# Nanobody design against a helical face of Cmr5

This site asks a binder to cover exposed hydrophobic side chains while accommodating the acids and bases that lie among them. It is a mostly helical surface of Cmr5, a CRISPR type III-B/RAMP module-associated protein from Desulfovibrionaceae, and the binder is a nanobody (VHH). All structures here are computed, so every binding effect is a prediction rather than a measurement.

Target sequence: MLRSQQYSDLVFKEVERLLGRADFSHKRYKSLCRRAGGIFRTVGLIQFMAFIEAKADDDNNDHYKALGEQLRRELHELSLVEDFERDAFLRIVRTSQLPEYMHISRSVLELLQWHKRISEVMIVGEADDHDEGE

Starting nanobody: QVQLVESGGGLVQPGGSLRLSCAASGITGEIIAVGWYRQAPGKQRELVARSFSEKFIRYADSVKGRFTISRDNDKSTVYLQMNSLKPEDTAVYYCNIYYTDSETDRTLQSWGQGTQVTVSS

Co-folded model of the target and the binder:
Amino acid sequence: MLRSQQYSDLVFKEVERLLGRADFSHKRYKSLCRRAGGIFRTVGLIQFMAFIEAKADDDNNDHYKALGEQLRRELHELSLVEDFERDAFLRIVRTSQLPEYMHISRSVLELLQWHKRISEVMIVGEADDHDEGE
Amino acid sequence: QVQLVESGGGLVQPGGSLRLSCAASGITGEIIAVGWYRQAPGKQRELVARSFSEKFIRYADSVKGRFTISRDNDKSTVYLQMNSLKPEDTAVYYCNIYYTDSETDRTLQSWGQGTQVTVSS
């Protein structure tokens, strides 16, 4: 299995699971996925994950919570982090050595690319651009 | 420029089989999903089958167990094997591919021009 297929399969599984949620704004999630890679490239791994998780603390931001949980699970499935619980995960990222940090960073960027691609295919209609949650 | 060329359509008796092919050229980035849609006269175009990978394939309920989507491992060729064909399967069949542009990583889609499948005695 190609590495890109491994990542796309993980992301497809997560996005398909999300589509089954009735009380969830799939369009806001799609809009976030469209923007997330750009944010990541601008601020880097630590600041990106802290931003996502801080946004996820607001009950109105289920799409941030979903993406944060998805990325943590995906990284755990890839054996890049030993624990995907939110606080443990953030500690792992903050305390990782440079080679490990760079590996996690490359993987998150690739996962975010697949989240954008798959959400654009699977979530019908225009993304909700009213979400100002940078 | 991306081009999708379908082939393999035709006239077949009920219970018969056809294999559709879709040859894609010009894709520079990643293929995200491949699929087949169909449109009967006076009806909306509907999804028949879509594949994200060998593990994640989805079929319309009306074709489950009769149709199989596949693709070459090394090529941008998509197949639809259609068995146990019924008159209700009569439609123009369209290949659809979601892919990325390698320079911009934008998500794009392309459609073939369609191939006619007619199931009639």
């Amino acid at each position: 299995m190609l590495r890109s297929q491994q990542y796309s399969d993980l992301v497809f599984k997560e996005v398909e699971r999300l589509l089954g949620r009735a009380d969830f704004s799939h369009k806001r999630y799609k809009s976030l996925c469209r923007r997330a890679g750009g944010i990541f490239r601008t601020v880097g791994l630590i600041q990106f994950m802290a931003f996502i998780e801080a946004k996820a603390d607001d009950d109105n931001n289920d799409h941030y919570k979903a993406l944060g949980e998805q990325l943590r699970r995906e990284l755990h499935e890839l054996s890049l982090v030993e624990d995907f619980e939110r606080d443990a995960f953030l500690r792992i990222v903050r305390t990782s050595q440079l080679p490990e940090y760079m590996h996690i960073s490359r993987s998150v960027l690739e996962l975010l690319q697949w989240h954008k691609r798959i959400s654009e295919v699977m979530i019908v209609g225009e993304a909700d651009d009213h979400d100002e949650g940078e | 420029q991306v081009q999708l060329v379908e082939s393999g359509g035709g006239l077949v008796q009920p219970g018969g089989s056809l294999r559709l092919s879709c040859a894609a050229s010009g894709i520079t980035g990643e293929i995200i999903a491949v699929g087949w849609y169909r449109q009967a006269p006076g009806k909306q175009r509907e999804l028949v089958a879509r594949s994200f990978s060998e593990k994640f394939i989805r079929y319309a309920d009306s074709v489950k167990g009769r149709f199989t989507i596949s693709r070459d491992n090394d090529k941008s060729t998509v197949y639809l094997q259609m068995n146990s064909l019924k008159p209700e399967d009569t439609a123009v069949y369209y290949c659809n591919i979601y892919y990325t542009d390698s320079e911009t990583d934008r998500t794009l889609q392309s459609w073939g021009q369609g191939t006619q499948v007619t199931v009639s005695s």

Numbering runs sequentially along each chain and follows no antibody scheme. Mutations are always in the binder. Each candidate is made from the baseline, the best design so far, and compared with it.

At the start, CDR2 faces target D9, F12 and E16 and reaches across to target V121 and M122. CDR1 and CDR3 share the target stretch from W114 to V121.

## CDR1 and CDR3 along target W114 to E120

If I31L is introduced, the predicted verdict for binding is severe impairment. Binder I31 in CDR1 only grazes target W114, yet with leucine the nanobody cannot be placed reliably on the target. So faint a contact does not explain so large an effect.

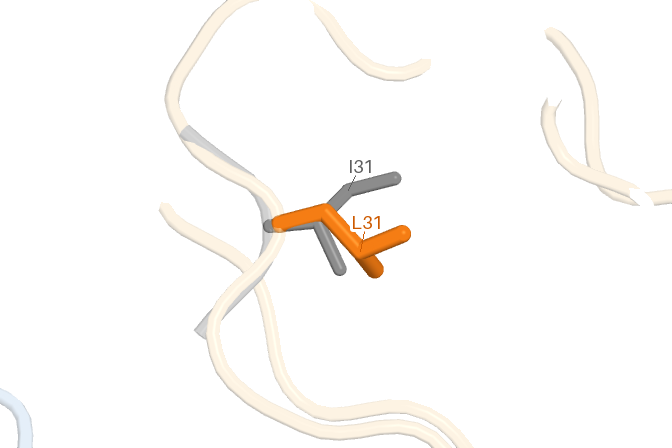
Close-up of I31L, with no target residue near enough to draw; in the close-ups, old side chains are gray, new ones orange and target residues blue. In every panel, a dashed line is a polar contact in that particular model; some don't hold up in repeat predictions, and the text doesn't count them.

The computed binding outcome for D105G, with the baseline as the point of comparison, is a large loss. Binder D105 in CDR3 forms a salt bridge with target R117, and the glycine variant has no dependable bound arrangement. Glycine removes the charge and frees the backbone, either of which could be responsible.

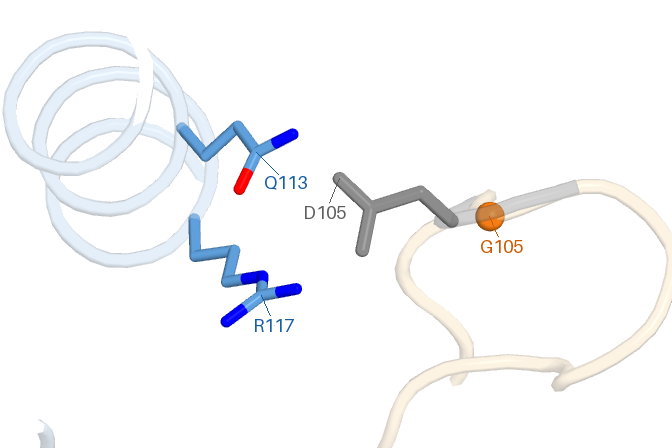
D105G, shown with target Q113 and R117.

In the model, R58Y/D105W renders the binder far less sticky toward the target. Neutral aromatics replace binder R58 and D105, which form salt bridges with target E16 and R117 respectively, and no convincing complex emerges. Lost charge pairing is a plausible cause, but the two mutations cannot be weighed separately.

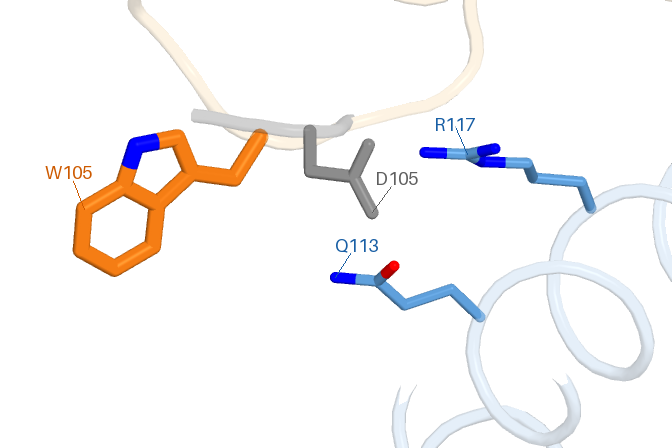
D105W laid onto the baseline pose, with target Q113 and R117.

If T107R is made, binding is expected to be badly impaired. Binder T107 in CDR3 rests against target E120 and hydrogen-bonds to it. Arginine could in principle pair with that glutamate, but the binder's placement becomes uncertain. A long cation may be unwelcome so near target K116 and R117.

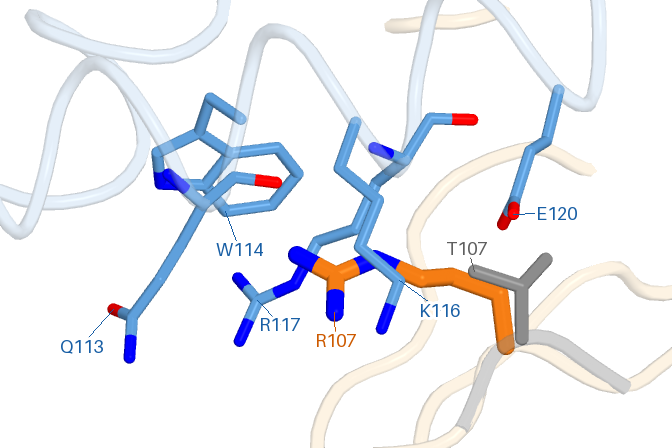
T107R laid onto the baseline pose, with target Q113, W114, K116, R117 and E120.

## CDR2 at target D9 and F12

For S53F, the predicted binding outcome against the baseline is a heavy loss. Binder S53 hydrogen-bonds to target D9, whereas the variant yields no trustworthy pose. Phenylalanine lacks the hydroxyl and probably crowds a carboxylate that it cannot satisfy.

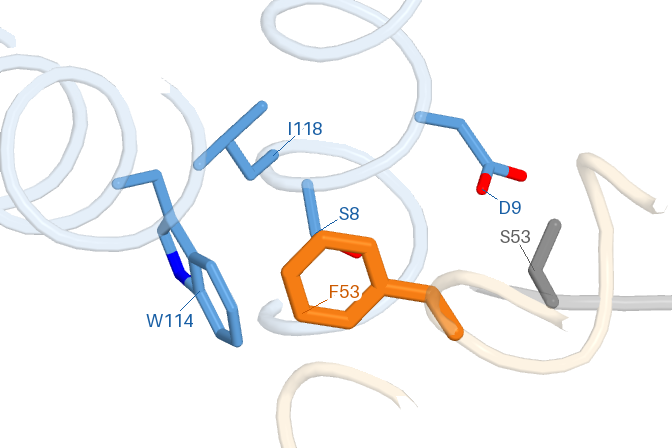
S53F laid onto the baseline pose, with target S8, D9, W114 and I118.

F52L makes the modeled binder much less sticky toward Cmr5. Binder F52 lies against target F12, V121 and M122, and with leucine the docking is unresolved. Since leucine is also hydrophobic, the flat shape or reach of the ring may be what matters. The starting design remains the baseline.

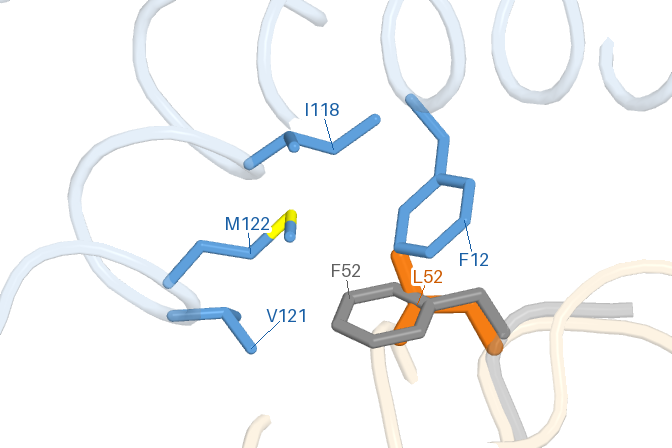
F52L, shown with target F12, I118, V121 and M122.

## The patch around target V121 and its margins

If A33L/T107V is introduced, the predicted verdict for binding is improvement. In CDR1, binder A33 only brushes target V121, while L33 packs against it. Binder V107 gives up threonine's hydrogen bond to target E120 but stays against that residue and also meets target R117.

The pose shifts as well: binder F52 trades target V121 and M122 for S8 and I118, and binder E30 leaves target W114. Better nonpolar packing is a reasonable explanation, though neither mutation can be credited alone. Both enter the baseline.

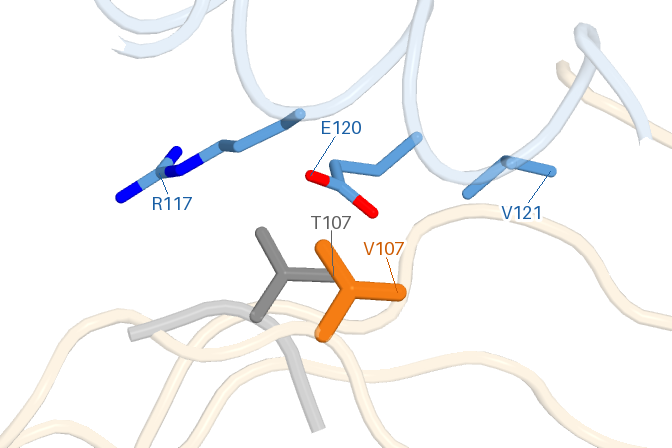
T107V, shown with target R117, E120 and V121.

The computed binding outcome for R106E, relative to this new baseline, is a loss. Neither arginine nor glutamate at this CDR3 position keeps a steady hold on the target. The contacts do not explain the cost of reversing the charge, and binder R106 stays.

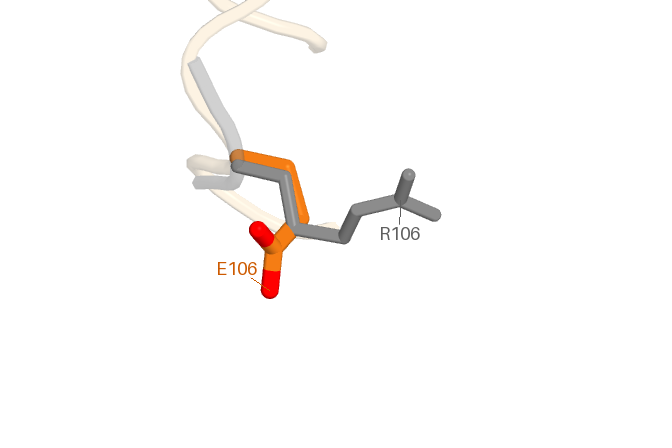
R106E, with no target residue near enough to draw.

I31Y is predicted to render the binder stickier toward the target. In this baseline, binder I31 has no persistent target contact. Y31 lightly touches target W114, and binder D105 gains a hydrogen bond to target Q113. With so little direct contact, the benefit may come from how the loops settle. I31Y is carried forward.

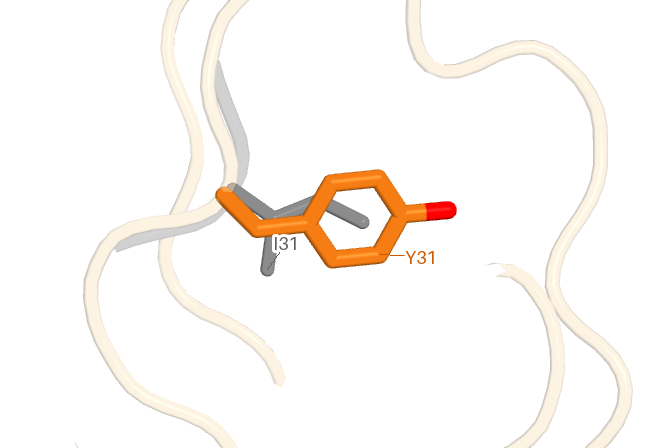
I31Y, with no target residue within drawing range.

If Y98L is added, the expected verdict is severe impairment of binding. Binder Y98 in CDR3 sits against target V121, and the leucine variant finds no reliable docking position. The shorter, branched side chain probably cannot fill the space that the ring occupies.

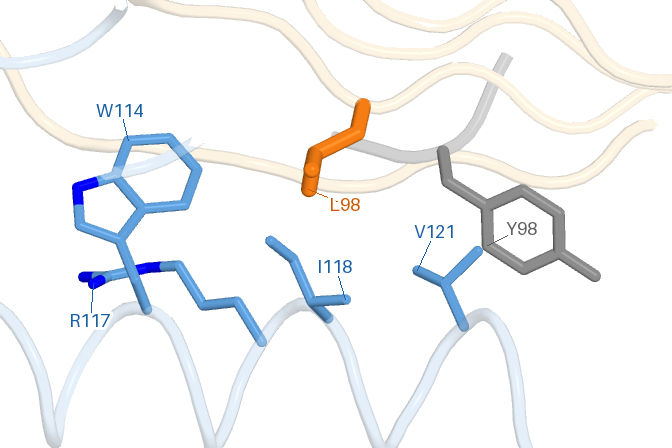
Y98L, shown with target W114, R117, I118 and V121.

The modeled binding outcome for F52L/D105K, compared with the baseline, is a large loss. Binder F52 contacts target S8, F12 and I118, while binder D105 hydrogen-bonds to target Q113 and pairs with target R117. The variant has no well-defined pose. F52L is harmful alone in the starting design, and lysine would face a like charge, so both may contribute.

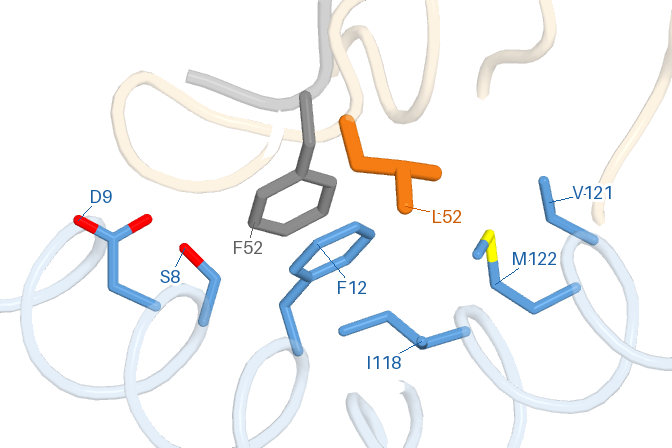
F52L from this candidate laid onto the baseline pose, with target S8, D9, F12, I118, V121 and M122.

In the prediction, I32M leaves the binder less sticky toward the target. Binder I32 in CDR1 packs against target R117 and V121. Methionine keeps these partners and adds target W114 and I118, so wider contact does not guarantee a better design. Its flexible chain may cost more to immobilize than the stiffer isoleucine, which is retained.

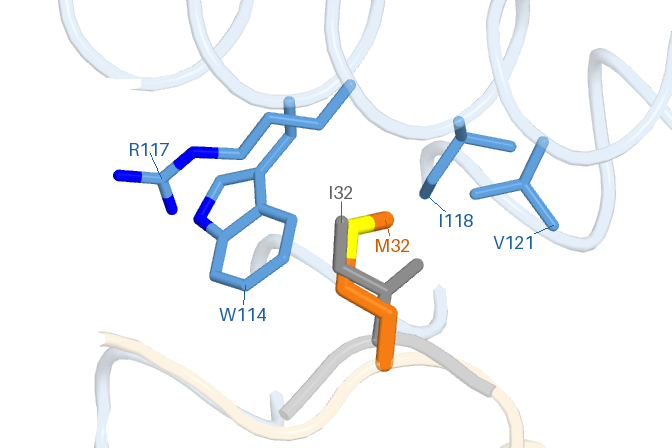
I32M, shown with target W114, R117, I118 and V121.

## CDR2 along target S8 to K13

If F52H is introduced, the computed verdict for binding is improvement. Binder F52 offers only packing, against target S8, F12 and I118. H52 packs against target S8, D9 and F12, and hydrogen-bonds to D9 and to both the side chain and backbone of S8. Binder L33 also gains contact with target F12.

Histidine keeps the flat ring that leucine lacks and adds polar nitrogens, which appears to suit this border between polar and hydrophobic surface. F52H joins the baseline.

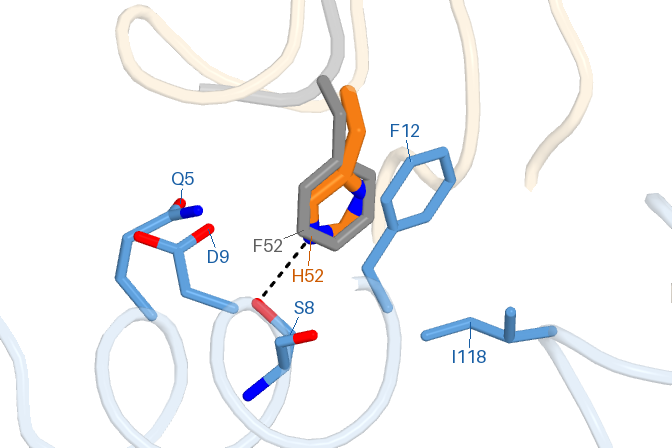
F52H, shown with target Q5, S8, D9, F12 and I118.

For F56V, the predicted binding outcome against the updated baseline is a steep loss. Binder F56 spans target D9, F12 and K13, and valine no longer reaches K13. The pose shifts, and binder E30 loses a contact with target W114 that is present again in this baseline. The broad ring may help set the nanobody's orientation.

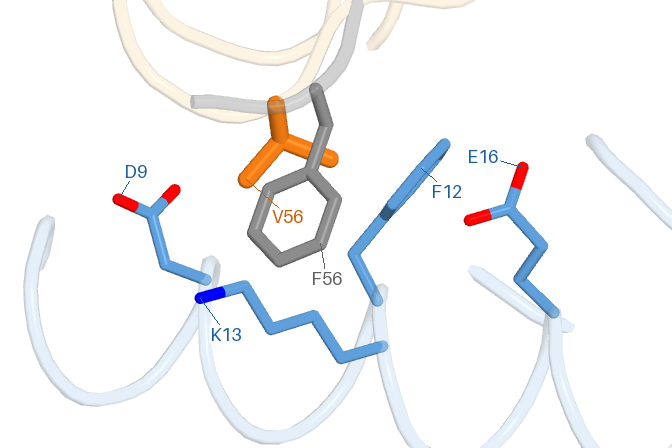
F56V, shown with target D9, F12, K13 and E16.

## Around the charged target residues E16, R117 and E120

As modeled, T100S renders the binder about as sticky as before. Binder T100 in CDR3 leans on target R117, which serine only skims, and the salt bridge from binder R58 to target E16 disappears. Neither contact seems decisive here. The baseline keeps T100.

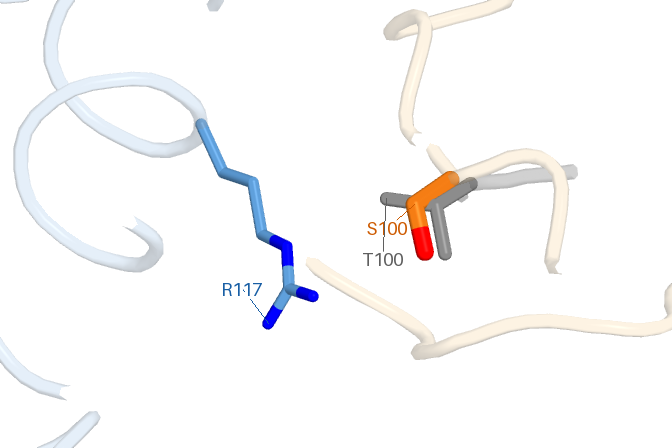
T100S, shown with target R117.

If R58K/Q109E is introduced, the predicted verdict for binding is essentially no change. Binder K58 keeps the positive charge but loses arginine's salt bridge to target E16, again suggesting that this bridge is dispensable. Binder position 109 in CDR3 has no lasting target contact before or after. Neither mutation is kept.

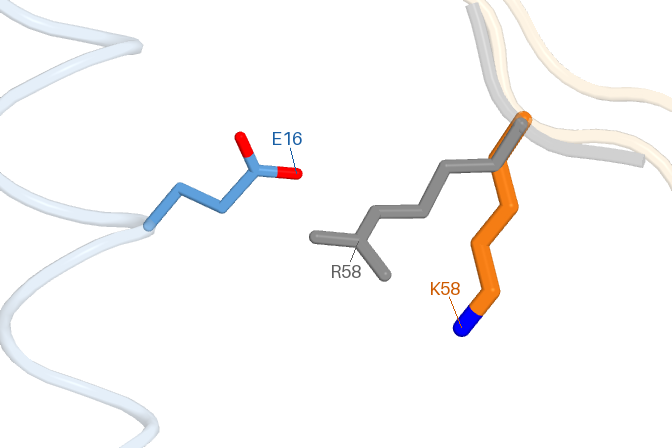
R58K, shown with target E16.

The expected binding outcome for R58H/V107Q, set against the baseline, is a large loss. Binder R58 pairs with target E16 and binder V107 lies against target R117 and E120, but the variant cannot be docked with confidence. The apparent tolerance for losing the bridge casts suspicion on the longer, polar glutamine, although histidine could do harm of its own.

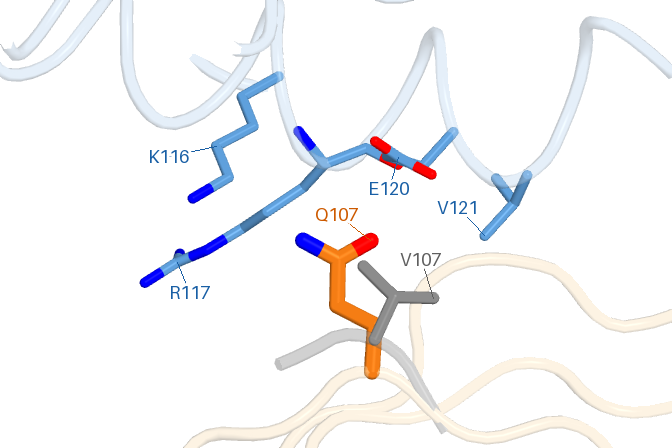
V107Q, shown with target K116, R117, E120 and V121.

Q109E alone is computed to make the binder neither noticeably more nor less sticky. Neither side chain engages the target steadily, and the bridge between binder R58 and target E16 again drops out at no evident cost. The baseline is unchanged.

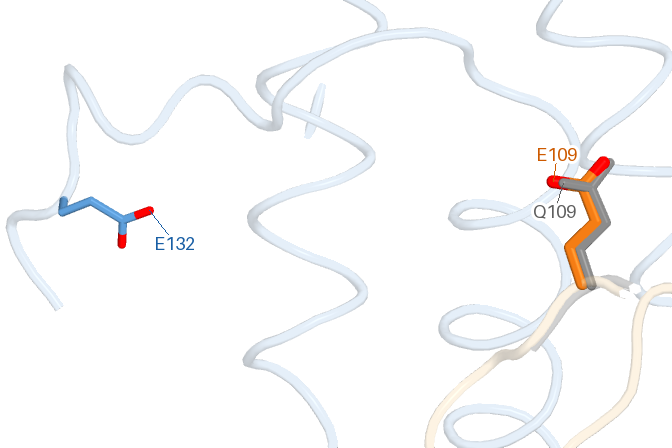
Q109E, shown with target E132.

## The whole interface

The best design overall is I31Y/A33L/F52H/T107V. It is predicted to bind far better than the starting nanobody, and its interface is modeled with confidence. In this complex, binder R50 joins R58 in pairing with target E16 and also rests against target M122.

Final nanobody: QVQLVESGGGLVQPGGSLRLSCAASGITGEYILVGWYRQAPGKQRELVARSHSEKFIRYADSVKGRFTISRDNDKSTVYLQMNSLKPEDTAVYYCNIYYTDSETDRVLQSWGQGTQVTVSS

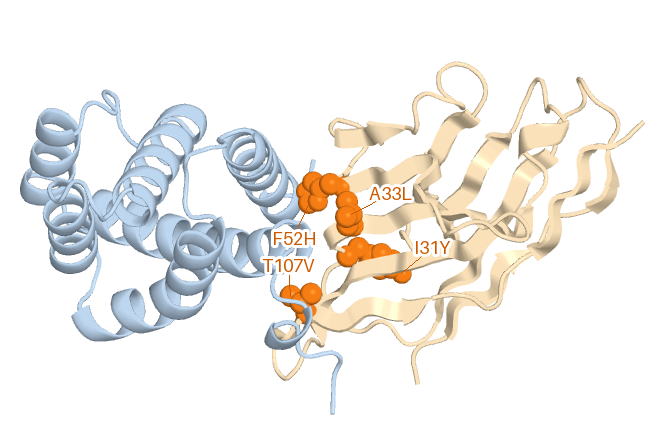
The whole final complex, with the target pale blue, the binder pale orange and the side chains that differ from the start as orange spheres.

Along the target helix from S8 to K13, the predictions favor a hydrogen-bonding ring at binder position 52, a small polar serine at 53 and a broad aromatic at 56. Around target V121, they favor isoleucine at binder position 32 and tyrosine at 98. Leucine at binder position 33 and compact valine at 107 are supported as a pair. Target R117 is best served by keeping the aspartate at binder position 105. Binder Y31 and R106 are preferred for reasons that direct contacts leave unclear, while binder positions 58, 100 and 109 tolerate the conservative changes tried.

The predictions argue against replacing the rings at binder positions 52, 56 and 98 with smaller aliphatic side chains, removing the acid at 105, or putting a bulky ring at 53. They also disfavor leucine at binder position 31, methionine at 32, glutamate at 106, and arginine or possibly glutamine at 107.